Scientist: The target is CbiG, a cobalamin (vitamin B12) biosynthesis protein from Acetobacter, and the binder is a 94-residue minibinder.

The target sequence, possibly a single domain: MEAMPVMITVAGLGWNHSATPEQAMRVLRIAMQTYSIQKISRLAVPDFKKAEWLAELAHAFQAELVAVPKPVLIQMQPLCLTHSDIVAEATRGASSIAEACALAVAGHGRVLYGARQVQGGVTCALAKGEGL

The starting binder: MSLDDVKELAYNFIDRVGPFAVELEYLADEAYEILKKRGLSASFIKFLKDVVEKMQSSDKKTGAKMLVKIYMLVEKGLSEEEMEKRFMEWLKKQ

Predicted complex (target, then binder):
């Protein structure tokens, strides 16, 4: 009986049209430093957003790029730490894409390390779990 | 003037909002996709432009509420006339 769950760390991202790869790199490094994370296994992103720099970012951190459907992001909202009354009204509570993405991909046992970090047009959150 | 032009104006506002710019842009993008698929009259596109200009001349919180209100009306699938009516009635209470 050595059924210990393998825990991974997932980075979730949200970004807007003004985001740069430098901002994405910076916020990810800041998040990892803040929580003393040595490795992220997966980079979770919404499946309805595109950026040409995602593949290079995932490669730089040796992480698998994973896309998350909107319904799954909405399901993660009760577990998110960041809330906006204005945004939550519209999305039934989905106040942080980055947190929701990280939680979604973290899988069983999912929990956030903390609220999302922000650098310019990019947000990043880290979560741990057993993975999907 | 096109729906694309209105979207770009909305992005200019969203860029100035701050910590929820990412999420507000998500709502704007979703509204854009819904509206793009149904086709719109020139007068309704002008209405949307006027709303975005109002957002830009308002404080950031009020402008963000206007964006969210437009998104909510668009998501309901209402007629152009009903969306304008409900938005203007809501705006008077702000």
């Amino acid at each position: 009986m050595e059924a210990m769950p393998v825990m991974i760390t997932v980075a979730g991202l949200g970004w807007n049209h003004s985001a740069t790869p430098e901002q994405a790199m910076r916020v990810l490094r800041i998040a990892m430093q803040t929580y003393s994370i040595q490795k992220i296994s997966r980079l979770a992103v919404p499946d309805f957003k595109k950026a040409e720099w995602l593949a290079e970012l995932a490669h730089a951190f040796q992480a698998e790029l994973v896309a998350v459907p909107k319904p799954v992001l909405i399901q993660m909202q009760p577990l998110c730490l960041t809330h906006s009354d204005i945004v939550a009204e519209a999305t039934r509570g989905a106040s942080s894409i980055a947190e929701a993405c990280a939680l979604a991909v973290a899988g069983h046992g999912r929990v956030l390390y903390g609220a999302r970090q922000v650098q310019g047009g990019v947000t990043c959150a880290l979560a741990k779990g057993e993975g999907l | 003037m096109s729906l694309d032009d209105v979207k770009e104006l909305a992005y200019n506002f969203i860029d100035r909002v701050g910590p929820f710019a990412v999420e507000l842009e998500y709502l704007a993008d979703e509204a854009y996709e819904i509206l793009k698929k149904r086709g719109l009259s020139a007068s309704f596109i002008k209405f949307l432009k006027d709303v975005v200009e109002k957002m830009q001349s308002s404080d950031k919180k009020t402008g963000a509420k206007m964006l969210v209100k437009i998104y909510m009306l668009v998501e309901k699938g209402l007629s152009e006339e009903e969306m304008e009516k409900r938005f203007m009635e809501w705006l008077k209470k702000q």

What is the site like?

Colleague: It runs from a target loop bearing Asn16 and His17, past Lys49, Lys70 and Arg116, to a helix with nonpolar Ile86, Val87 and Ala90. The binder meets it mainly with its second and fourth helices. Every structure and outcome here is predicted, and none is measured.

Scientist: Which direction does binding move with Glu23→Trp?

Colleague: Sharply downward, by prediction. In the binder's second helix, Glu23 hydrogen-bonds to the target's Ile97 backbone and forms a salt bridge with Arg116. Tryptophan reaches the Ser95 backbone instead and loses both links, so bulk seems a poor substitute for the carboxylate.

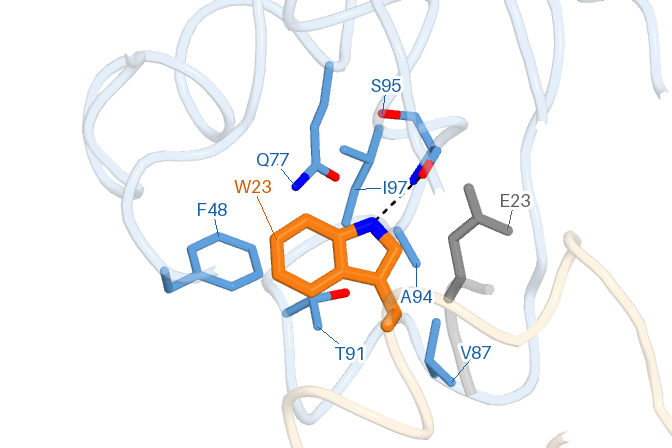
Glu23→Trp, with the old side chain gray, the new one orange, and target residues including Val87, Ser95 and Ile97 blue. Each close-up shows one of several predicted models, with close polar atoms joined by dashes; a bond that most other predictions lack is treated as absent in the text.

Scientist: Suppose someone swaps in Glu75→Gln. Is that an upgrade?

Colleague: More of a wash, as modelled. This fourth-helix residue only grazes the target, at Ala90 before and Lys70 after, so its charge probably matters little.

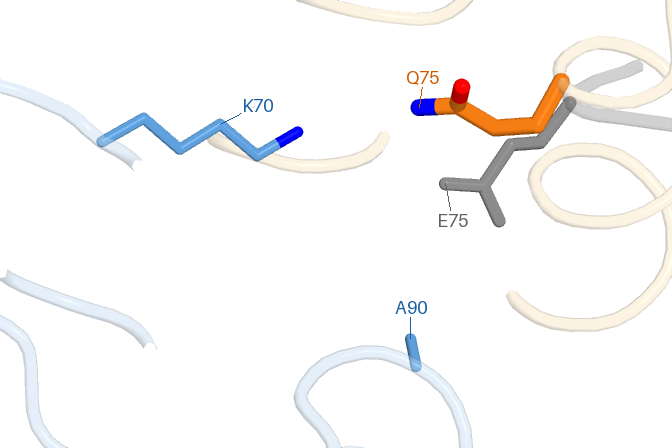
Glu75→Gln beside target Lys70 and Ala90.

Scientist: If Pro19→Glu + Glu25→Leu is adopted, is it worth keeping?

Colleague: No, predicted binding declines steeply. The binder's loop residue Pro19 makes a backbone hydrogen bond to target Arg116, while second-helix Glu25 hydrogen-bonds to target His17 and pairs with Lys49. The edited binder cannot be placed reliably, and this round cannot separate the edits.

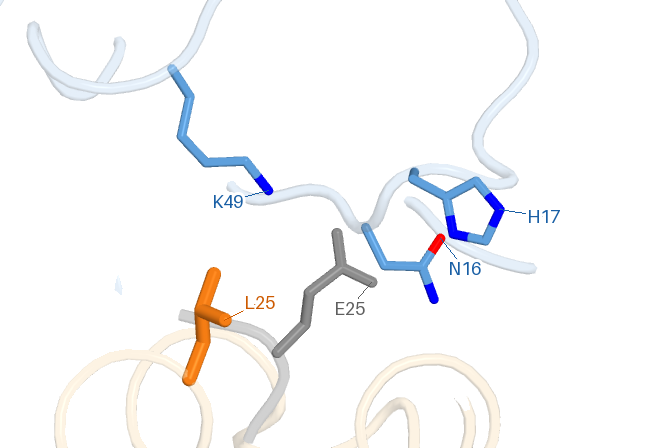
Glu25→Leu with target Asn16, His17 and Lys49.

Scientist: Which way does binding go with Ala21→Ser + Ala64→Ser?

Colleague: Upward in the predictions, and this becomes the baseline. In the second helix, Ser21 turns a marginal contact with target Asn16 into a hydrogen bond. In the fourth, Ser64 rests against target Ile86 as alanine does. Binder Phe20 also gains contact with Arg116, while binder Tyr26 loses its hydrogen bond to Lys70. The Ser21 hydroxyl is a plausible cause, but neither edit is isolated.

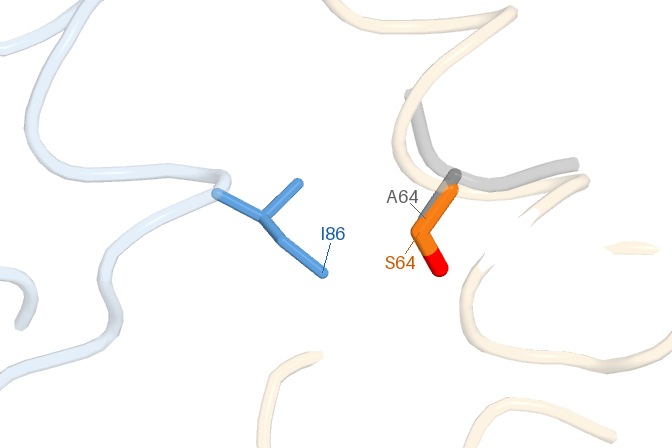
Ala64→Ser next to target Ile86.

Scientist: Would Leu27→Gly + Lys61→Trp be an upgrade?

Colleague: No, a large predicted downgrade. Glycine removes the second helix's contact with target Ala90, while fourth-helix position 61 still meets Ile86. The binder shifts, and its Glu23 loses hold of target Ile97. Glycine may both leave a gap and loosen the helix.

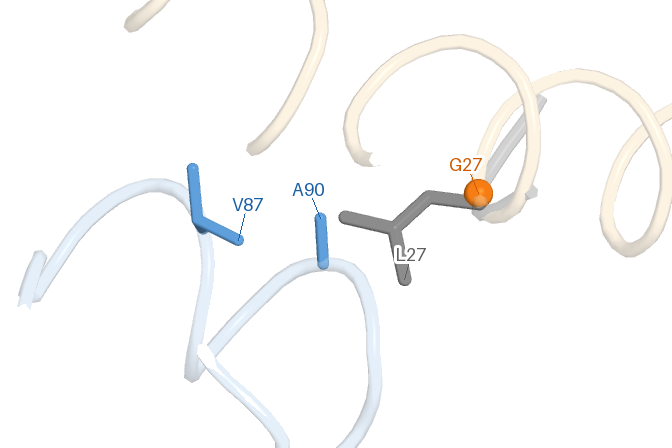
Leu27→Gly with target Val87 and Ala90.

Scientist: Would Phe20→Pro + Asp29→Gln be worth keeping?

Colleague: No, computed binding declines. The binder's loop residue Phe20 lies across target Thr82, His83, Ser84, Val87 and Arg116, whereas proline just brushes Ser84. In the second helix, Gln29 gives up the salt bridge to target Lys49. Binder Glu23 also loses its bridge to Arg116. Either edit could be responsible.

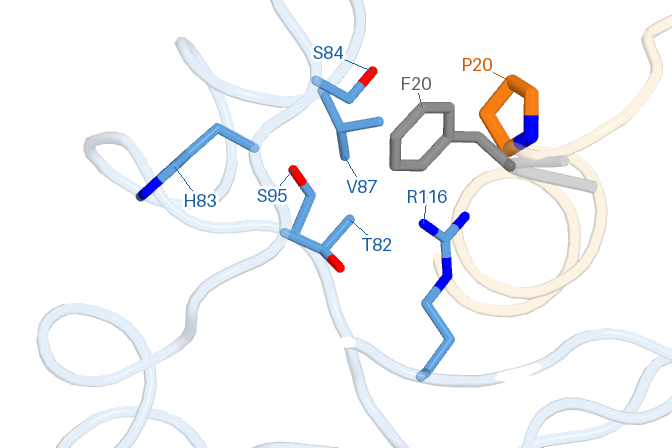
Phe20→Pro among target residues including Thr82, His83 and Ser84.

Scientist: Where does Glu23→Leu take binding?

Colleague: Far downward, the predictions say. Leucine still fits against target Val87, Ser95 and Ile97, but its side chain can neither accept a hydrogen bond nor pair with Arg116. Nonpolar contact alone appears insufficient here.

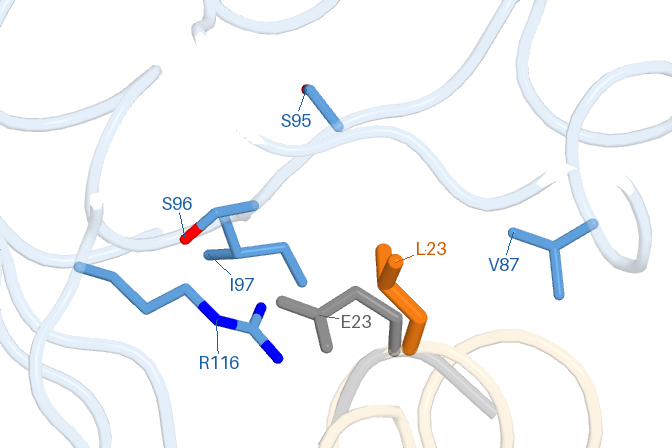
Glu23→Leu with target Val87, Ser95, Ser96, Ile97 and Arg116.

Scientist: Suppose Lys61→Trp goes in alone. Is that an upgrade?

Colleague: No, it is expected to be a wash. Either side chain lies against target Ile86. That points to Leu27→Gly as the main source of harm in the earlier pair.

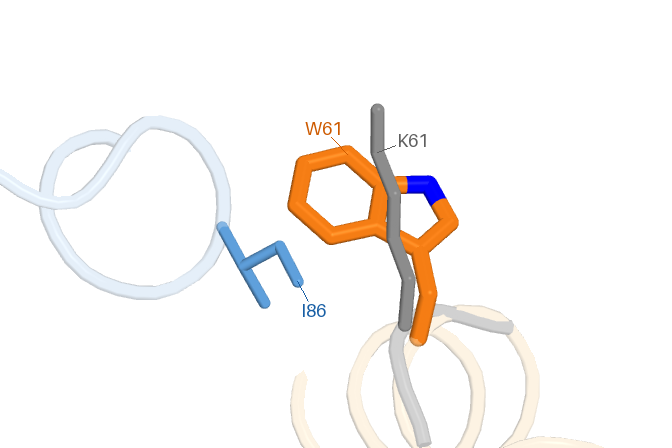
Lys61→Trp beside target Ile86.

Scientist: Is Lys61→Arg worth adopting?

Colleague: Yes, predicted binding improves, and it joins both serines in the baseline. Arginine keeps the contact with target Ile86 and adds a salt bridge to Asp85, although binder Phe20 slips off Arg116. Lysine is positive too, so the gain probably reflects arginine's reach and broad charged tip.

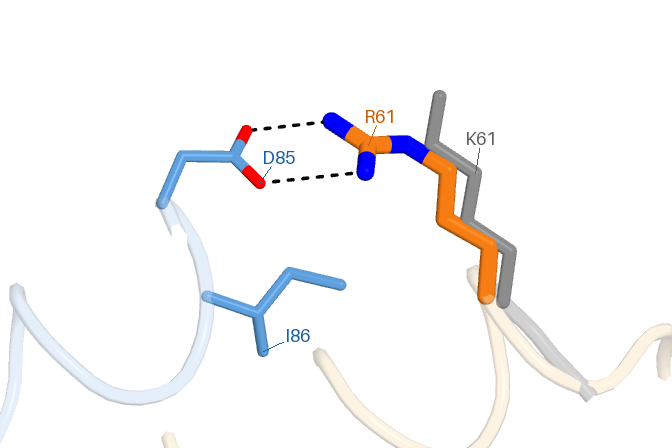
Lys61→Arg with target Asp85 and Ile86.

Scientist: Which direction does binding move with Phe20→Leu + Leu27→Glu?

Colleague: Steeply downward, as computed. Leu20 touches target Val87 but abandons the ring's contacts with Thr82, His83, Ser84 and Ser95. Glu27 only skims the area around target Ala90, a nonpolar spot likely to disfavor charge. Binder Pro19 and Glu23 also lose their links to Arg116. Each edit's share is unclear.

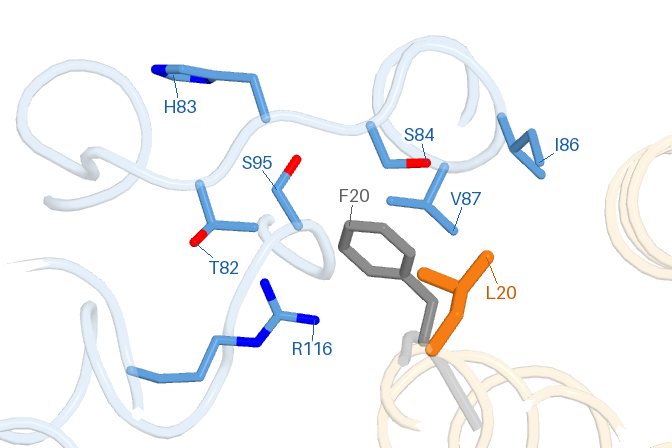
Phe20→Leu with target residues including Thr82, His83, Ser84 and Val87.

Scientist: Would Pro19→Glu by itself be an upgrade?

Colleague: More of a wash, by prediction. The backbone hydrogen bond to target Arg116 fades to a glancing contact, suggesting that this bond is dispensable.

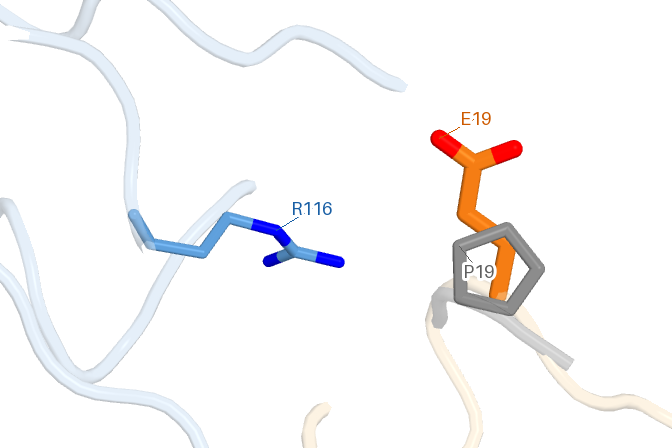
Pro19→Glu near target Arg116.

Scientist: And is Glu25→Leu by itself worth keeping?

Colleague: No, modelled binding falls greatly, enough to account for the earlier result with Pro19→Glu. Again there is no trustworthy placement, so leucine's contacts are unknown. Presumably a hydrocarbon side chain cannot replace glutamate's polar bonds around target His17.

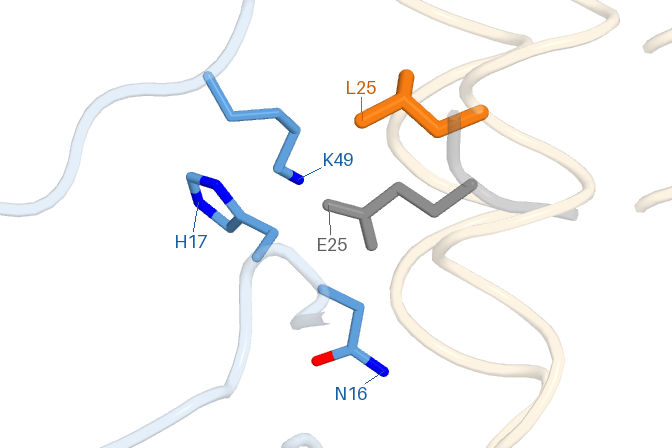
Glu25→Leu alongside target Asn16, His17 and Lys49.

Scientist: Which way does Glu25→Arg move it?

Colleague: Downward, in the prediction. Arginine hardly reaches target Asn16 and Ser18, and the bonds to His17 and Lys49 disappear. Binder Tyr11, Asp15 and Ser21 lose their hold on the His17 loop too, although Val22 gains contacts. A long, positive side chain seems ill suited beside the target's Lys49.

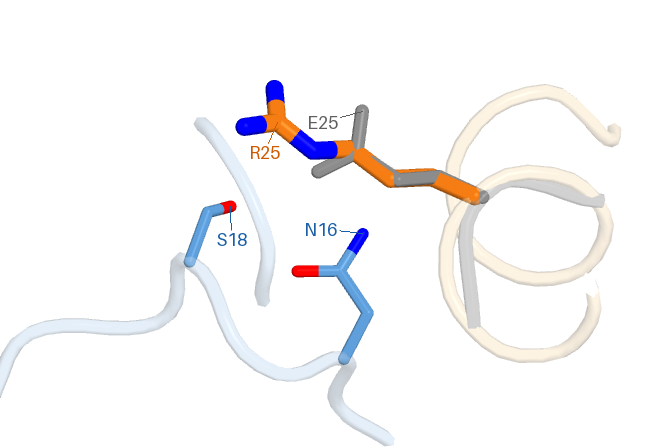
Glu25→Arg with target Asn16 and Ser18, the old binder overlaid on the new pose.

Scientist: Suppose someone swaps in Ser21→Asp. An upgrade?

Colleague: No, a predicted downgrade. Both residues hydrogen-bond to target Asn16, so the contacts don't explain it. The cost of stripping water from a charged group is one possibility.

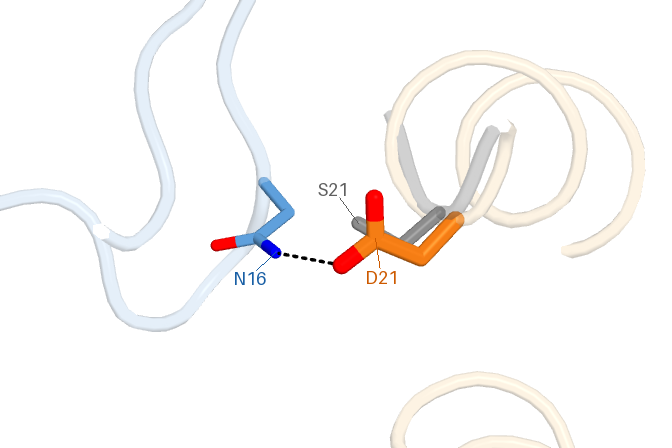
Ser21→Asp beside target Asn16.

Scientist: If Glu23→Asp + Arg61→Tyr is adopted, should it stay?

Colleague: No, computed binding drops heavily. The shorter Asp23 retains the Ile97 hydrogen bond and Arg116 salt bridge but loses its close fit against target Val87 and Ser95 through Ile97. Tyr61 keeps contact with target Ile86 but cannot form the salt bridge to Asp85. Both losses may contribute.

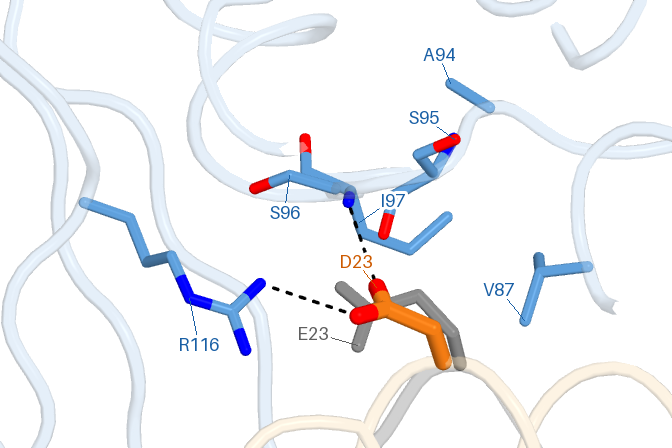
Glu23→Asp with target residues including Val87, Ile97 and Arg116.

Scientist: Where does binding go with Asp15→Lys?

Colleague: Downward, as modelled. Asp15, in the binder's first helix, hydrogen-bonds to target His17, while lysine finds no lasting partner. That histidine seems to favor a hydrogen-bond acceptor here.

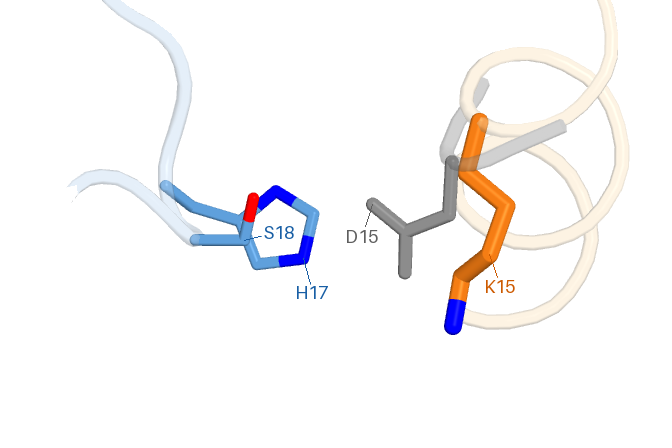
Asp15→Lys near target His17 and Ser18.

Scientist: Would Glu23→Gln be an upgrade?

Colleague: No, a major downgrade is predicted. Glutamine has nearly the same shape and still nestles against target Val87, Ser95 and Ile97. But its hydrogen bond goes to the Ser95 backbone instead of Ile97, and the Arg116 salt bridge vanishes. That argues that the charged carboxylate itself matters.

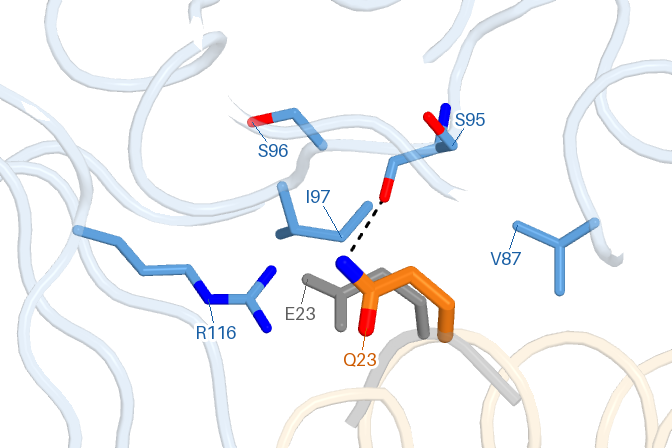
Glu23→Gln among target Val87, Ser95, Ser96, Ile97 and Arg116.

Scientist: Would Glu23→Met be worth keeping?

Colleague: No, expected binding declines sharply. Flexible methionine adds contacts with target Thr91 and Ala94, but these apparently cannot repay the lost Ile97 hydrogen bond and Arg116 salt bridge.

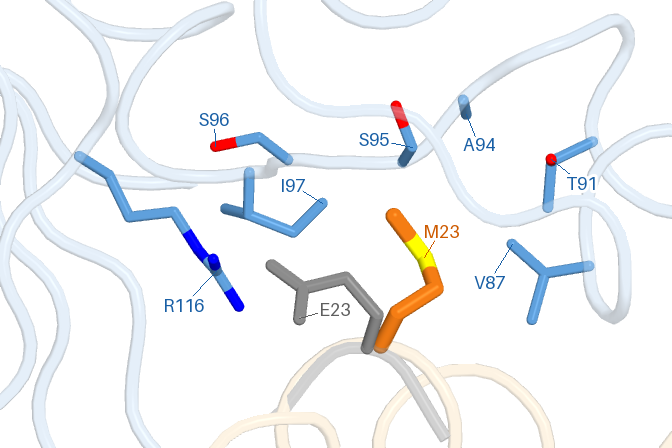
Glu23→Met with target residues including Thr91, Ala94, Ile97 and Arg116.

Scientist: Which direction does binding move with Glu25→Asn?

Colleague: Nowhere much; predicted binding stays about flat, and the baseline stands. Asparagine still sits against target Asn16 and His17 and hydrogen-bonds to the His17 backbone. It gives up the bonds to Lys49 and the histidine side chain. Set beside leucine and arginine, this suggests that a snug polar fit with the backbone bond matters more than negative charge.

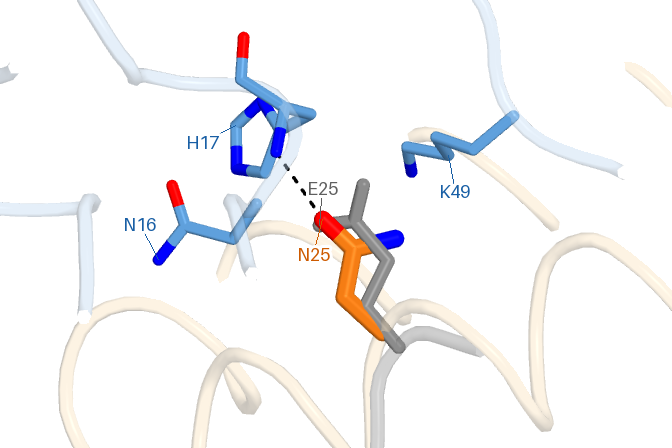
Glu25→Asn with target Asn16, His17 and Lys49.

Scientist: Which design comes out best overall?

Colleague: The one carrying Ala21→Ser + Lys61→Arg + Ala64→Ser. It is predicted to bind far better than the start, and its interface is modelled with confidence.

Its sequence: MSLDDVKELAYNFIDRVGPFSVELEYLADEAYEILKKRGLSASFIKFLKDVVEKMQSSDKRTGSKMLVKIYMLVEKGLSEEEMEKRFMEWLKKQ

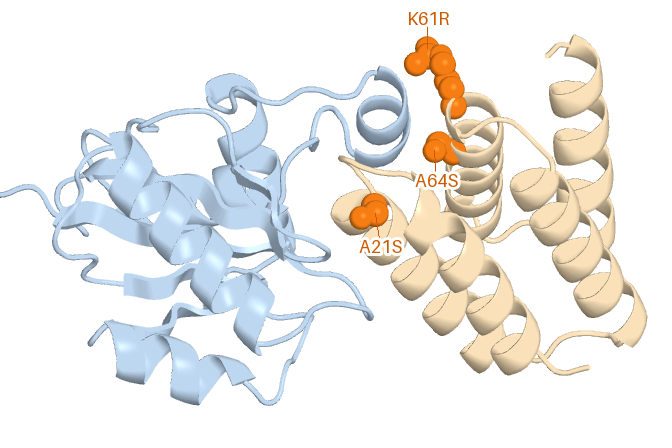
The whole final complex, with the target pale blue, the binder pale orange, and side chains that differ from the start as orange spheres.

Scientist: So what does this target want from a binder?

Colleague: Above all, the predictions favor glutamate at binder position 23, with the length to fit against target Val87 and a carboxylate for the Ile97 backbone and Arg116. Facing the target's Asn16 and His17, they favor aspartate at 15, serine over aspartate at 21, and glutamate or asparagine at 25.

Along the target's helix, they favor arginine at binder position 61, which meets both Asp85 and Ile86, and they support serine at 64 when it accompanies Ser21. They also lean toward keeping the binder's aromatic Phe20 and nonpolar Leu27, though that evidence comes from paired edits. Positions 19 and 75 look more forgiving.

They argue against uncharged residues at 23, leucine or arginine at 25, lysine at 15, and probably glycine at 27. On this surface, extra nonpolar contact is not expected to replace a well-placed polar group.